Nanobody variants against a Staphylococcus helix-turn-helix protein

The target was a helix-turn-helix domain containing protein from Staphylococcus.

Target sequence: MIKNLADFTEEERQKAMERYYILEPYFKKLKSVRGVSESAKVPNRKLYNWISRYKNDGLVGLIDKTRKDRNRIKIEESTIKFVQNEYFSNRGISIASIHRKTKQWCNNNTLSEPSYYQVYNIIK

Starting nanobody, numbered sequentially: EVQLVESGGGVVQPGGSLRLSCAASGFTYWSNSRYWYRQAAGIERELIAAIFFRGNGTYVDSVKGRFTISRDNSENTMYLQMNSLRAEDTGLYYCARLDFVESPDIIREKIIWGQGTLVTVSS

Structure prediction before any mutation:
């Protein structure tokens, strides 16, 4: 179950909304990521990270996470299928190797990278 | 929930001016961004002007310099001042607001639409 915004403090919700509003000209195709970066004074890498998180989790993805909450991020179904295919197609492949391949695949497909723990839990 | 009602549409000659109004009623937790869209016959609605959160008016090239989006101090009413109107500006004009919808899977943006007001630019 995806967390509702009611599960977060008002400050956490407001920060997420501010990040969405920074990205909004990009989502509305009025500015490029570079254009947003220049006008909002936010580094390109941070904006791409926010865009990726928003694609995965919607507005909840724009809320700062505690370290203990990182493994609660919902993994895309396509990423789960990729991990499972690697495991079943390659006898004896290590979880570390699957994790490395999965991170590369996610980057190539503009998907959020899973943690080692998340990959482990998919196979376990 | 927010409800939006446009007014101010009508028939005007090329080079003329119109001022559209958008009255908002109701409540939304999320409603900060304001938009104007238009729809010409046979074409999908297009965004033409926006006030993003804490931003100035932002416009597509075809209306830049001719149209001005604004809002009143109470933020209950939004306006579109249209000057130097051209025949290609003919269409239905919609005000819109951003909201967010909670679903079992995700929280994503939803656009709240008004009913539209017709602008006709002809001789």
């Amino acid at each position: 179950m995806i967390k509702n915004l009611a599960d977060f403090t008002e400050e956490e919700r407001q920060k997420a909304m501010e990040r969405y509003y920074i990205l909004e000209p990009y989502f509305k195709k009025l500015k490029s990521v570079r254009g947003v970066s220049e006008s909002a004074k936010v580094p390109n890498r941070k904006l791409y990270n926010w865009i990726s998180r928003y694609k995965n989790d919607g507005l909840v993805g724009l809320i700062d996470k505690t370290r203990k909450d990182r493994n609660r991020i919902k993994i895309e179904e396509s990423t789960i299928k990729f991990v499972q295919n690697e495991y079943f197609s390659n006898r004896g492949i290590s979880i570390a190797s699957i994790h490395r391949k999965t991170k590369q695949w996610c980057n190539n497909n503009t998907l959020s990278e899973p943690s080692y723990y998340q990959v482990y839990n998919i196979i376990k | 929930e927010v409800q939006l009602v446009e007014s101010g549409g009508g028939v005007v000659q090329p080079g003329g001016s119109l001022r559209l109004s958008c009255a908002a009623s109701g409540f939304t937790y999320w409603s900060n961004s304001r938009y104007w869209y238009r729809q010409a016959a046979g074409i999908e609605r297009e965004l033409i002007a926006a006030i993003f959160f804490r931003g100035n008016g932002t416009y597509v090239d075809s209306v830049k310099g001719r149209f001005t989006i604004s809002r009143d101090n109470s933020e209950n009413t939004m306006y579109l001042q249209m000057n130097s109107l051209r025949a290609e500006d003919t269409g239905l004009y919609y005000c819109a607001r951003l909201d967010f919808v909670e679903s079992p899977d995700i929280i994503r943006e939803k656009i709240i639409w008004g009913q539209g007001t017709l602008v006709t630019v002809s001789s």

Every structure and binding outcome here is a computed prediction, not a measurement.

The first variant carried p.Ile106Tyr in the binder's CDR3. The starting design had no reliable placement, so Ile106 had no contacts to read. The predicted effect on binding was strongly favorable, and this variant became the reference, the design to build on and compare against. Tyr106 only grazed target Leu5, too little to explain so large a gain.

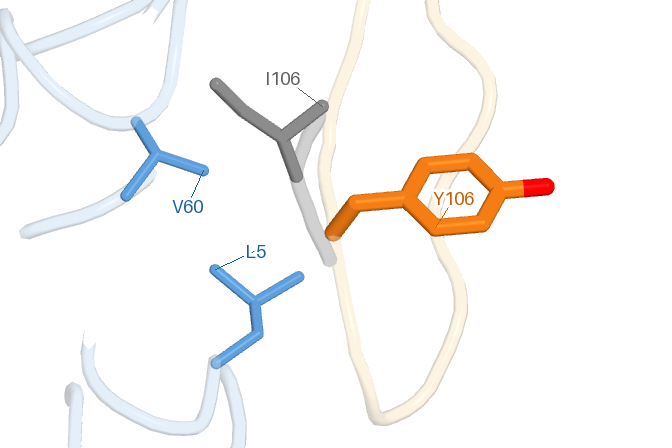
The p.Ile106Tyr site near target Leu5 and Val60, with the old side chain gray, the new one orange and target residues blue. Here and below, any dashes link polar atoms that lie close in one sampled model; some don't hold up in repeat predictions, and the text doesn't count them.

Next door, p.Ile107Tyr replaced a side chain nestled against target Leu5, Met17, Leu59 and Val60. On its own, it was predicted to disfavor binding. Tyr107 kept only Leu5 and Leu59, and the binder shifted. Its Glu109 gained a hydrogen bond to target Tyr20, but its Tyr35 lost packing against target Glu24, as did its Leu98 and Phe100 against target Tyr21. The ring probably fitted this hydrophobic patch less well than isoleucine.

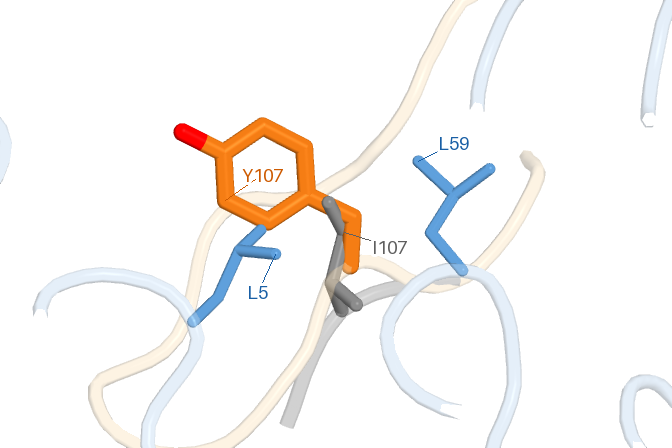
The p.Ile107Tyr site with target Leu5 and Leu59.

Two CDR3 substitutions, p.Glu102Asp and p.Glu109Pro, came together. Glu102 had formed a salt bridge with target Arg13 and touched Met17, while Glu109 lay against target Tyr20 and Tyr54, hydrogen bonding to the latter. Following the pair, predicted binding was reduced. Asp102 kept the salt bridge but left Met17 and sat near the like charge of target Glu10; Pro109 kept only Tyr20. Either change could have been responsible.

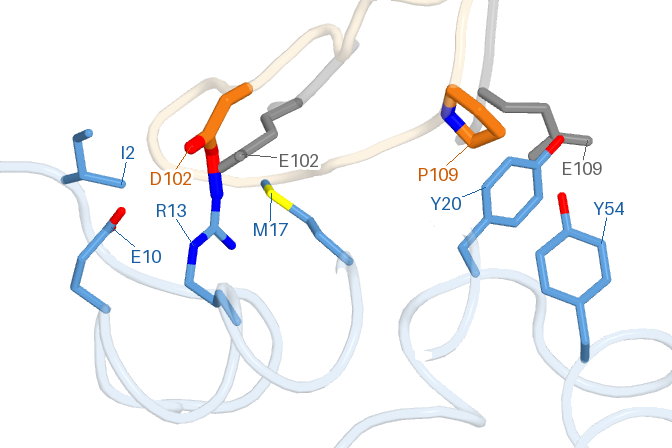
The p.Glu102Asp and p.Glu109Pro sites with target Glu10, Arg13, Met17, Tyr20 and Tyr54.

With p.Phe100Tyr, a hydroxyl was added to a CDR3 ring that sat among target Met17, Tyr20, Tyr21 and Leu59. Given this change, binding was expected to be greatly diminished. The binder could no longer be placed reliably, suggesting that this largely nonpolar site did not accommodate a polar group.

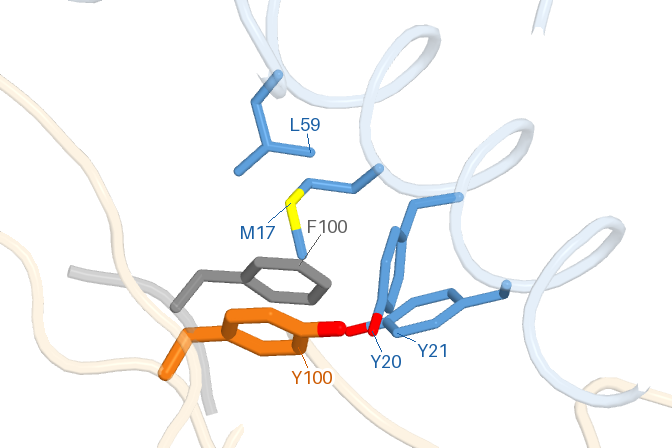
The p.Phe100Tyr site with target Met17, Tyr20, Tyr21 and Leu59.

Another variant replaced the same ring through p.Phe100Asp and added p.Phe52Thr in CDR2, where Phe52 rested on target Glu24, Pro25, Lys28 and Leu30. The pair sharply weakened modelled binding, leaving no dependable pose. Stripping aromatic surface from both patches was a plausible cause, though the two effects could not be separated.

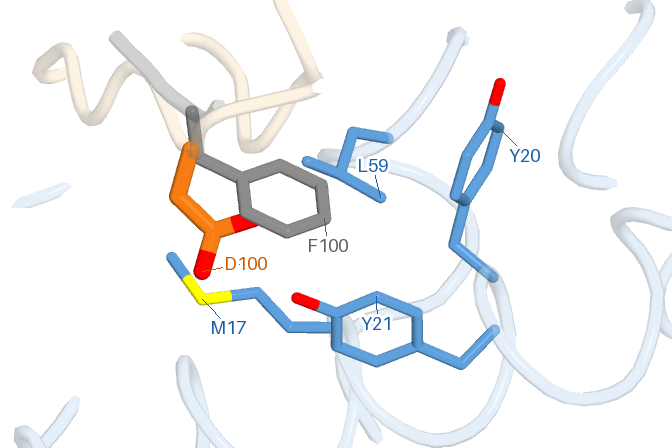
The p.Phe100Asp site, overlaid on the reference pose, with target Met17, Tyr20, Tyr21 and Leu59.

Also in CDR2, p.Ala50Val enlarged a residue that just brushed target Leu30. Its computed effect on binding was unfavorable. Val50 made the same faint contact, and binder Glu102 lost its packing against target Met17. The local contacts offered no clear explanation.

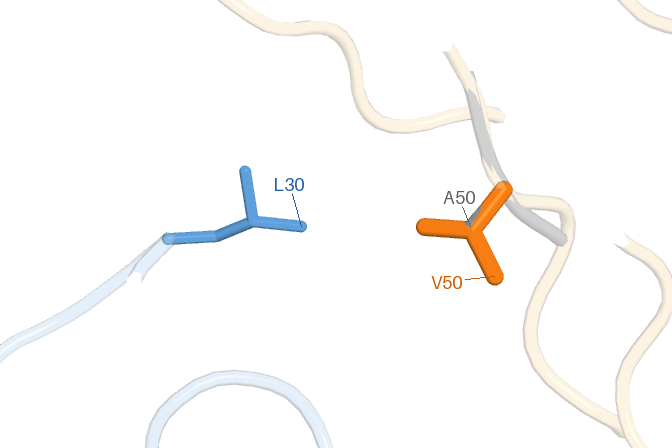
The p.Ala50Val site beside target Leu30.

The next variant combined p.Trp30Ser in CDR1 with p.Asp105Gly in CDR3. Trp30 had leaned on target Gln14 and Met17, with a backbone hydrogen bond to Tyr21, while Asp105 scarcely reached target Leu5. Together they were predicted to favor binding, and both entered the reference. Ser30 made no lasting contact, and Gly105 skimmed target Ala6, Asp7, Phe8 and Gln84. Binder Pro104 gained a backbone-to-backbone hydrogen bond with target Phe8, although binder Glu102 came off target Met17. Glycine may have let CDR3 approach the target loop, but neither substitution was tested alone.

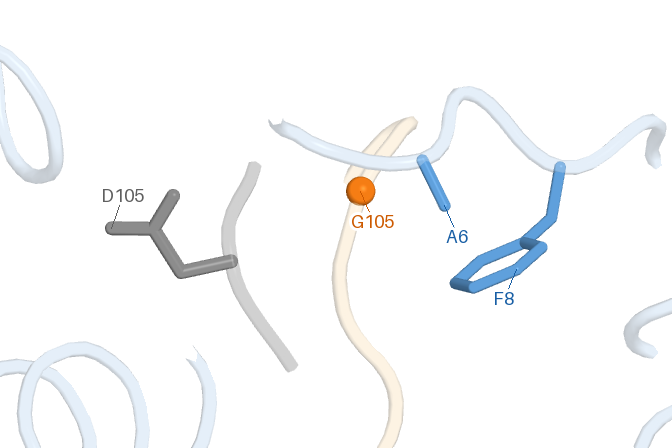
The p.Asp105Gly site with target Ala6 and Phe8.

The substitution p.Phe52Tyr altered the binder ring lying on target Glu24, Pro25, Lys28 and Leu30. Afterward, predicted binding was greatly reduced, and no credible pose emerged. The site may have been too closely matched to phenylalanine to accept a hydroxyl.

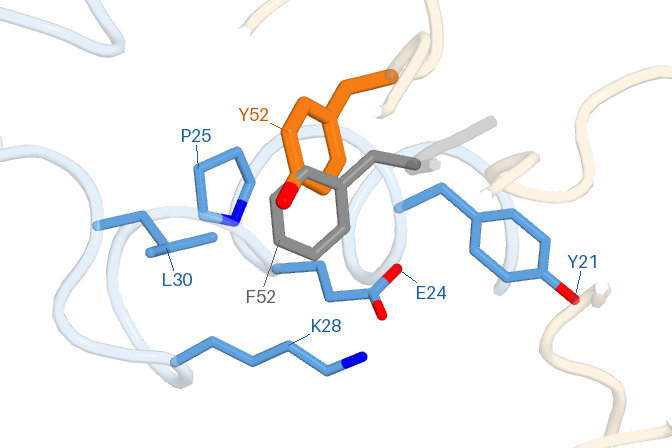
The p.Phe52Tyr site with target Tyr21, Glu24, Pro25, Lys28 and Leu30.

In CDR3, p.Pro104Ser removed the proline whose backbone paired with target Phe8. With serine there, binding was expected to be diminished. Ser104 had no persistent contact, the pose moved, and binder Ile107 lost target Val60. Proline restricts the backbone and may have held the loop in a useful shape.

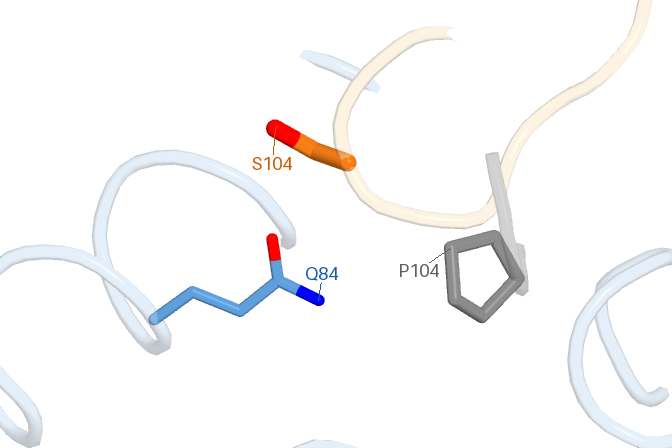
The p.Pro104Ser site with target Gln84.

That proline changed again in p.Pro104His, paired with p.Phe53Tyr at a CDR2 residue resting on target Tyr21. The combination weakened modelled binding. Tyr53 kept that contact, but His104 found no steady partner. The binder shifted, losing the salt bridge from its Glu102 to target Arg13 and the packing of its Ile107 against target Val60. The resemblance to the serine variant suggested a cost of losing proline, without excluding one from Tyr53.

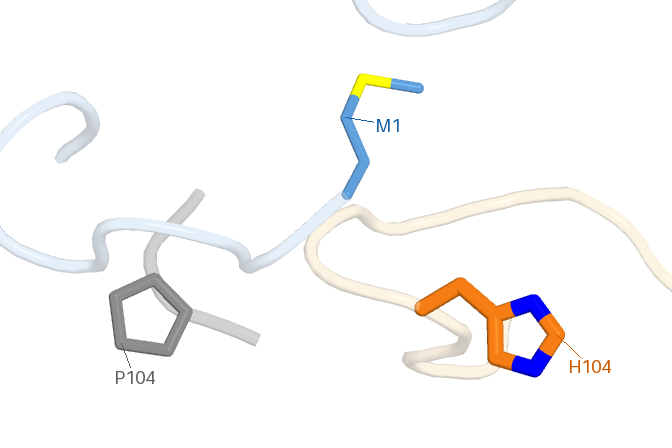
The p.Pro104His site with target Met1.

In CDR1, p.Tyr29Phe took the hydroxyl off a ring that touched target Met17. The predicted effect on binding was essentially null, and the reference kept tyrosine. Phe29 made no stable contact, so this packing probably contributed little.

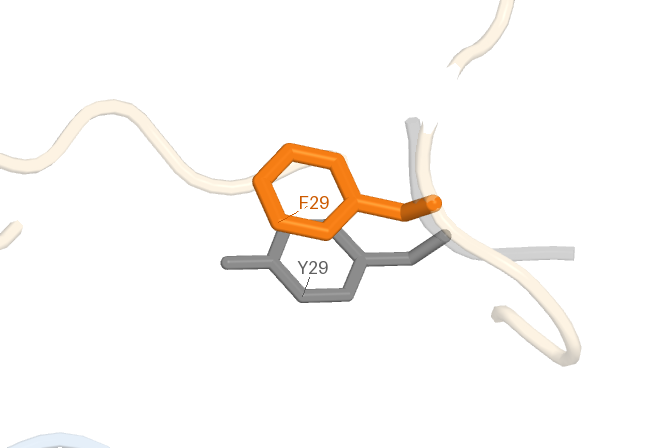
The p.Tyr29Phe site, with no target residue near enough to draw.

With p.Phe53Gly, the binder gave up the CDR2 side chain that lay against target Tyr21. Taken alone, this was predicted to favor binding, and the variant became the reference. Gly53 only brushed target Tyr21 and Glu24. As the pose shifted, binder Ile107 gained packing against target Phe8, while binder Thr58 left target Leu30, binder Phe100 left target Tyr20, and binder Pro104 lost its hydrogen bond. Less bulk or a freer backbone may have allowed better seating, though the contacts alone did not explain the gain.

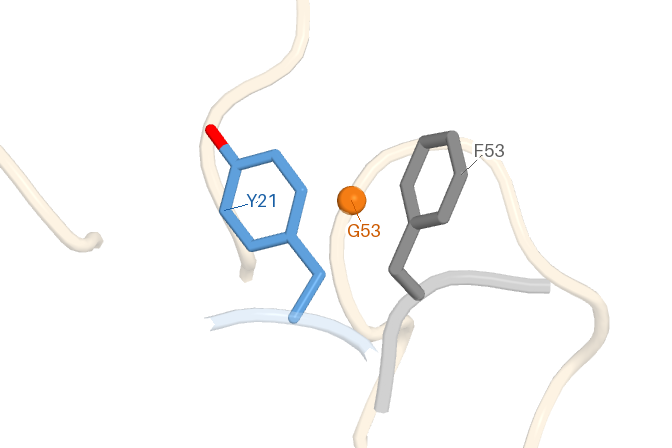
The p.Phe53Gly site beside target Tyr21.

In CDR1, p.Ser33Lys replaced a serine hydrogen bonded to target Glu24. Given lysine, binding was expected to be much diminished, and the complex had no trustworthy arrangement. Although its charge complemented glutamate, lysine was probably too long for the space.

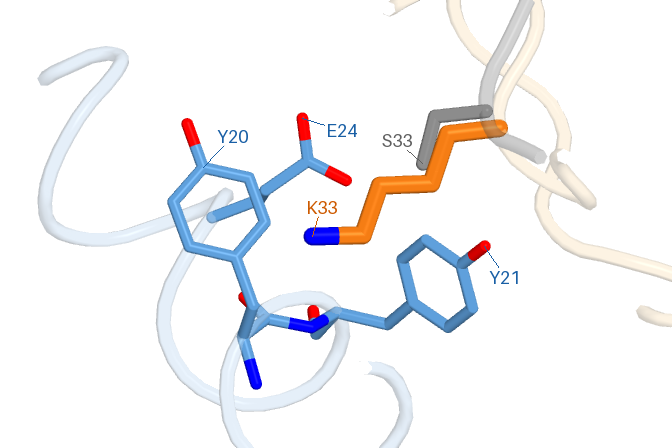
The p.Ser33Lys site, overlaid on the reference pose, with target Tyr20, Tyr21 and Glu24.

Two glutamates came in through p.Tyr29Glu and p.Phe100Glu. Both old rings had touched target Met17, and Phe100 also met target Tyr21 and Leu59. The pair severely weakened computed binding, with no reliable pose. This fitted the apparent need for a nonpolar residue at binder position 100, although Glu29 may have contributed.

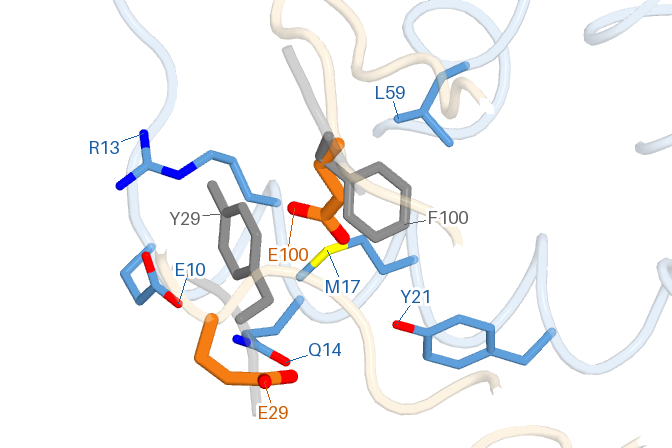
The p.Tyr29Glu and p.Phe100Glu sites, overlaid on the reference pose, with target Glu10, Arg13, Gln14, Met17, Tyr21 and Leu59.

The substitution p.Ile107Leu moved the branch point of a side chain now seated on target Phe8, Arg13 and Leu59. Its predicted effect on binding was unfavorable. The pose changed, and Leu107 merely skimmed target Gly58, Leu59 and Val60. As with tyrosine here, shape seemed to matter beyond hydrophobicity.

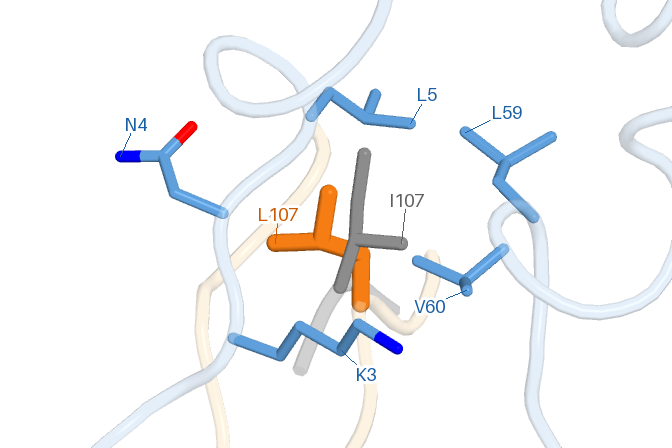
The p.Ile107Leu site with target Lys3, Asn4, Leu5, Leu59 and Val60.

In CDR1, p.Tyr35Lys replaced a tyrosine that hydrogen bonded to target Glu24 and lay along both Glu24 and Lys28. By itself, it was predicted to disfavor binding strongly, and no convincing pose remained. Lysine lacked the flat packing surface and may have been repelled by target Lys28.

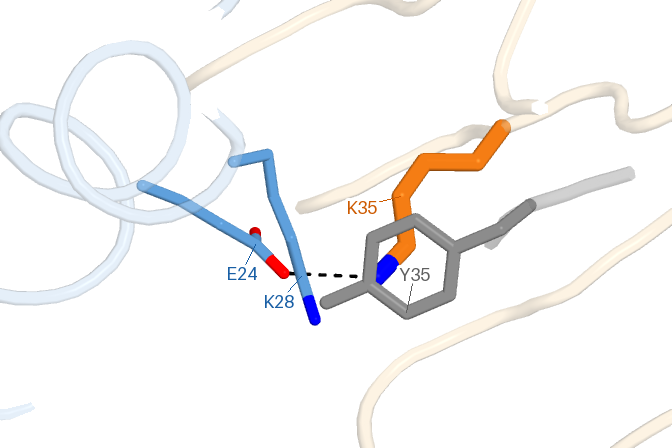
The p.Tyr35Lys site with target Glu24 and Lys28.

With p.Phe52His, a smaller, more polar ring replaced the one contacting target Glu24, Pro25, Lys28 and Leu30. Following the change, modelled binding was far weaker, and the binder's placement became uncertain. Like the tyrosine result, this suggested that the site needed phenylalanine's size and nonpolar character, beyond aromaticity alone.

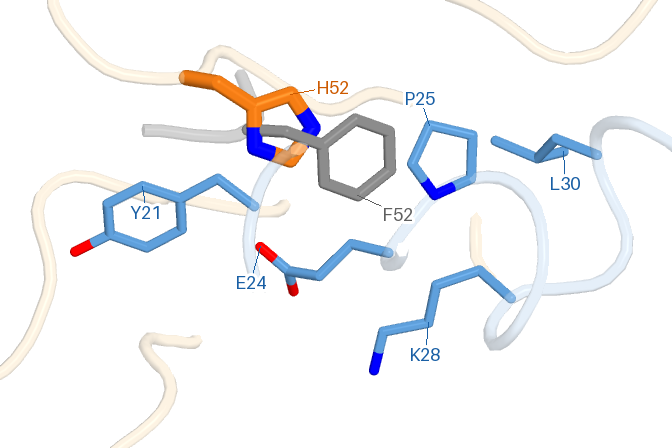
The p.Phe52His site, overlaid on the reference pose, with target Tyr21, Glu24, Pro25, Lys28 and Leu30.

The best design overall carried p.Trp30Ser, p.Phe53Gly, p.Asp105Gly and p.Ile106Tyr. It ranked far above the start, and its interface was predicted with moderate confidence.

Final nanobody: EVQLVESGGGVVQPGGSLRLSCAASGFTYSSNSRYWYRQAAGIERELIAAIFGRGNGTYVDSVKGRFTISRDNSENTMYLQMNSLRAEDTGLYYCARLDFVESPGYIREKIIWGQGTLVTVSS

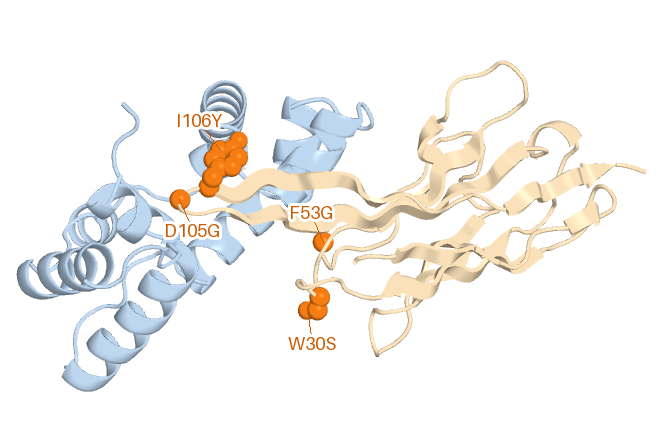
The final complex, with the target pale blue, the binder pale orange and side chains that differ from the start as orange spheres.

The predictions favored a binder with closely fitted nonpolar side chains: Phe100 on target Met17, Tyr21 and Leu59; Phe52 on target Glu24, Pro25, Lys28 and Leu30; and Ile107 on target Phe8, Arg13 and Leu59. They also favored tyrosine at binder position 106, which ended up against target Val60. Target Glu24 took hydrogen bonds from the binder's small Ser33 and aromatic Tyr35, while binder Glu102 and Glu109, tested only together, reached target Arg13 and Tyr54 respectively.

Around these contacts, the predictions preferred binder Pro104, Gly53 and the pairing of Ser30 with Gly105, whose backbone bonded to target Asp7 in the final complex. They argued against more polar replacements at binder positions 52 and 100, even a single added hydroxyl, and against lysine at 33 or 35, valine at 50, and leucine or tyrosine at 107.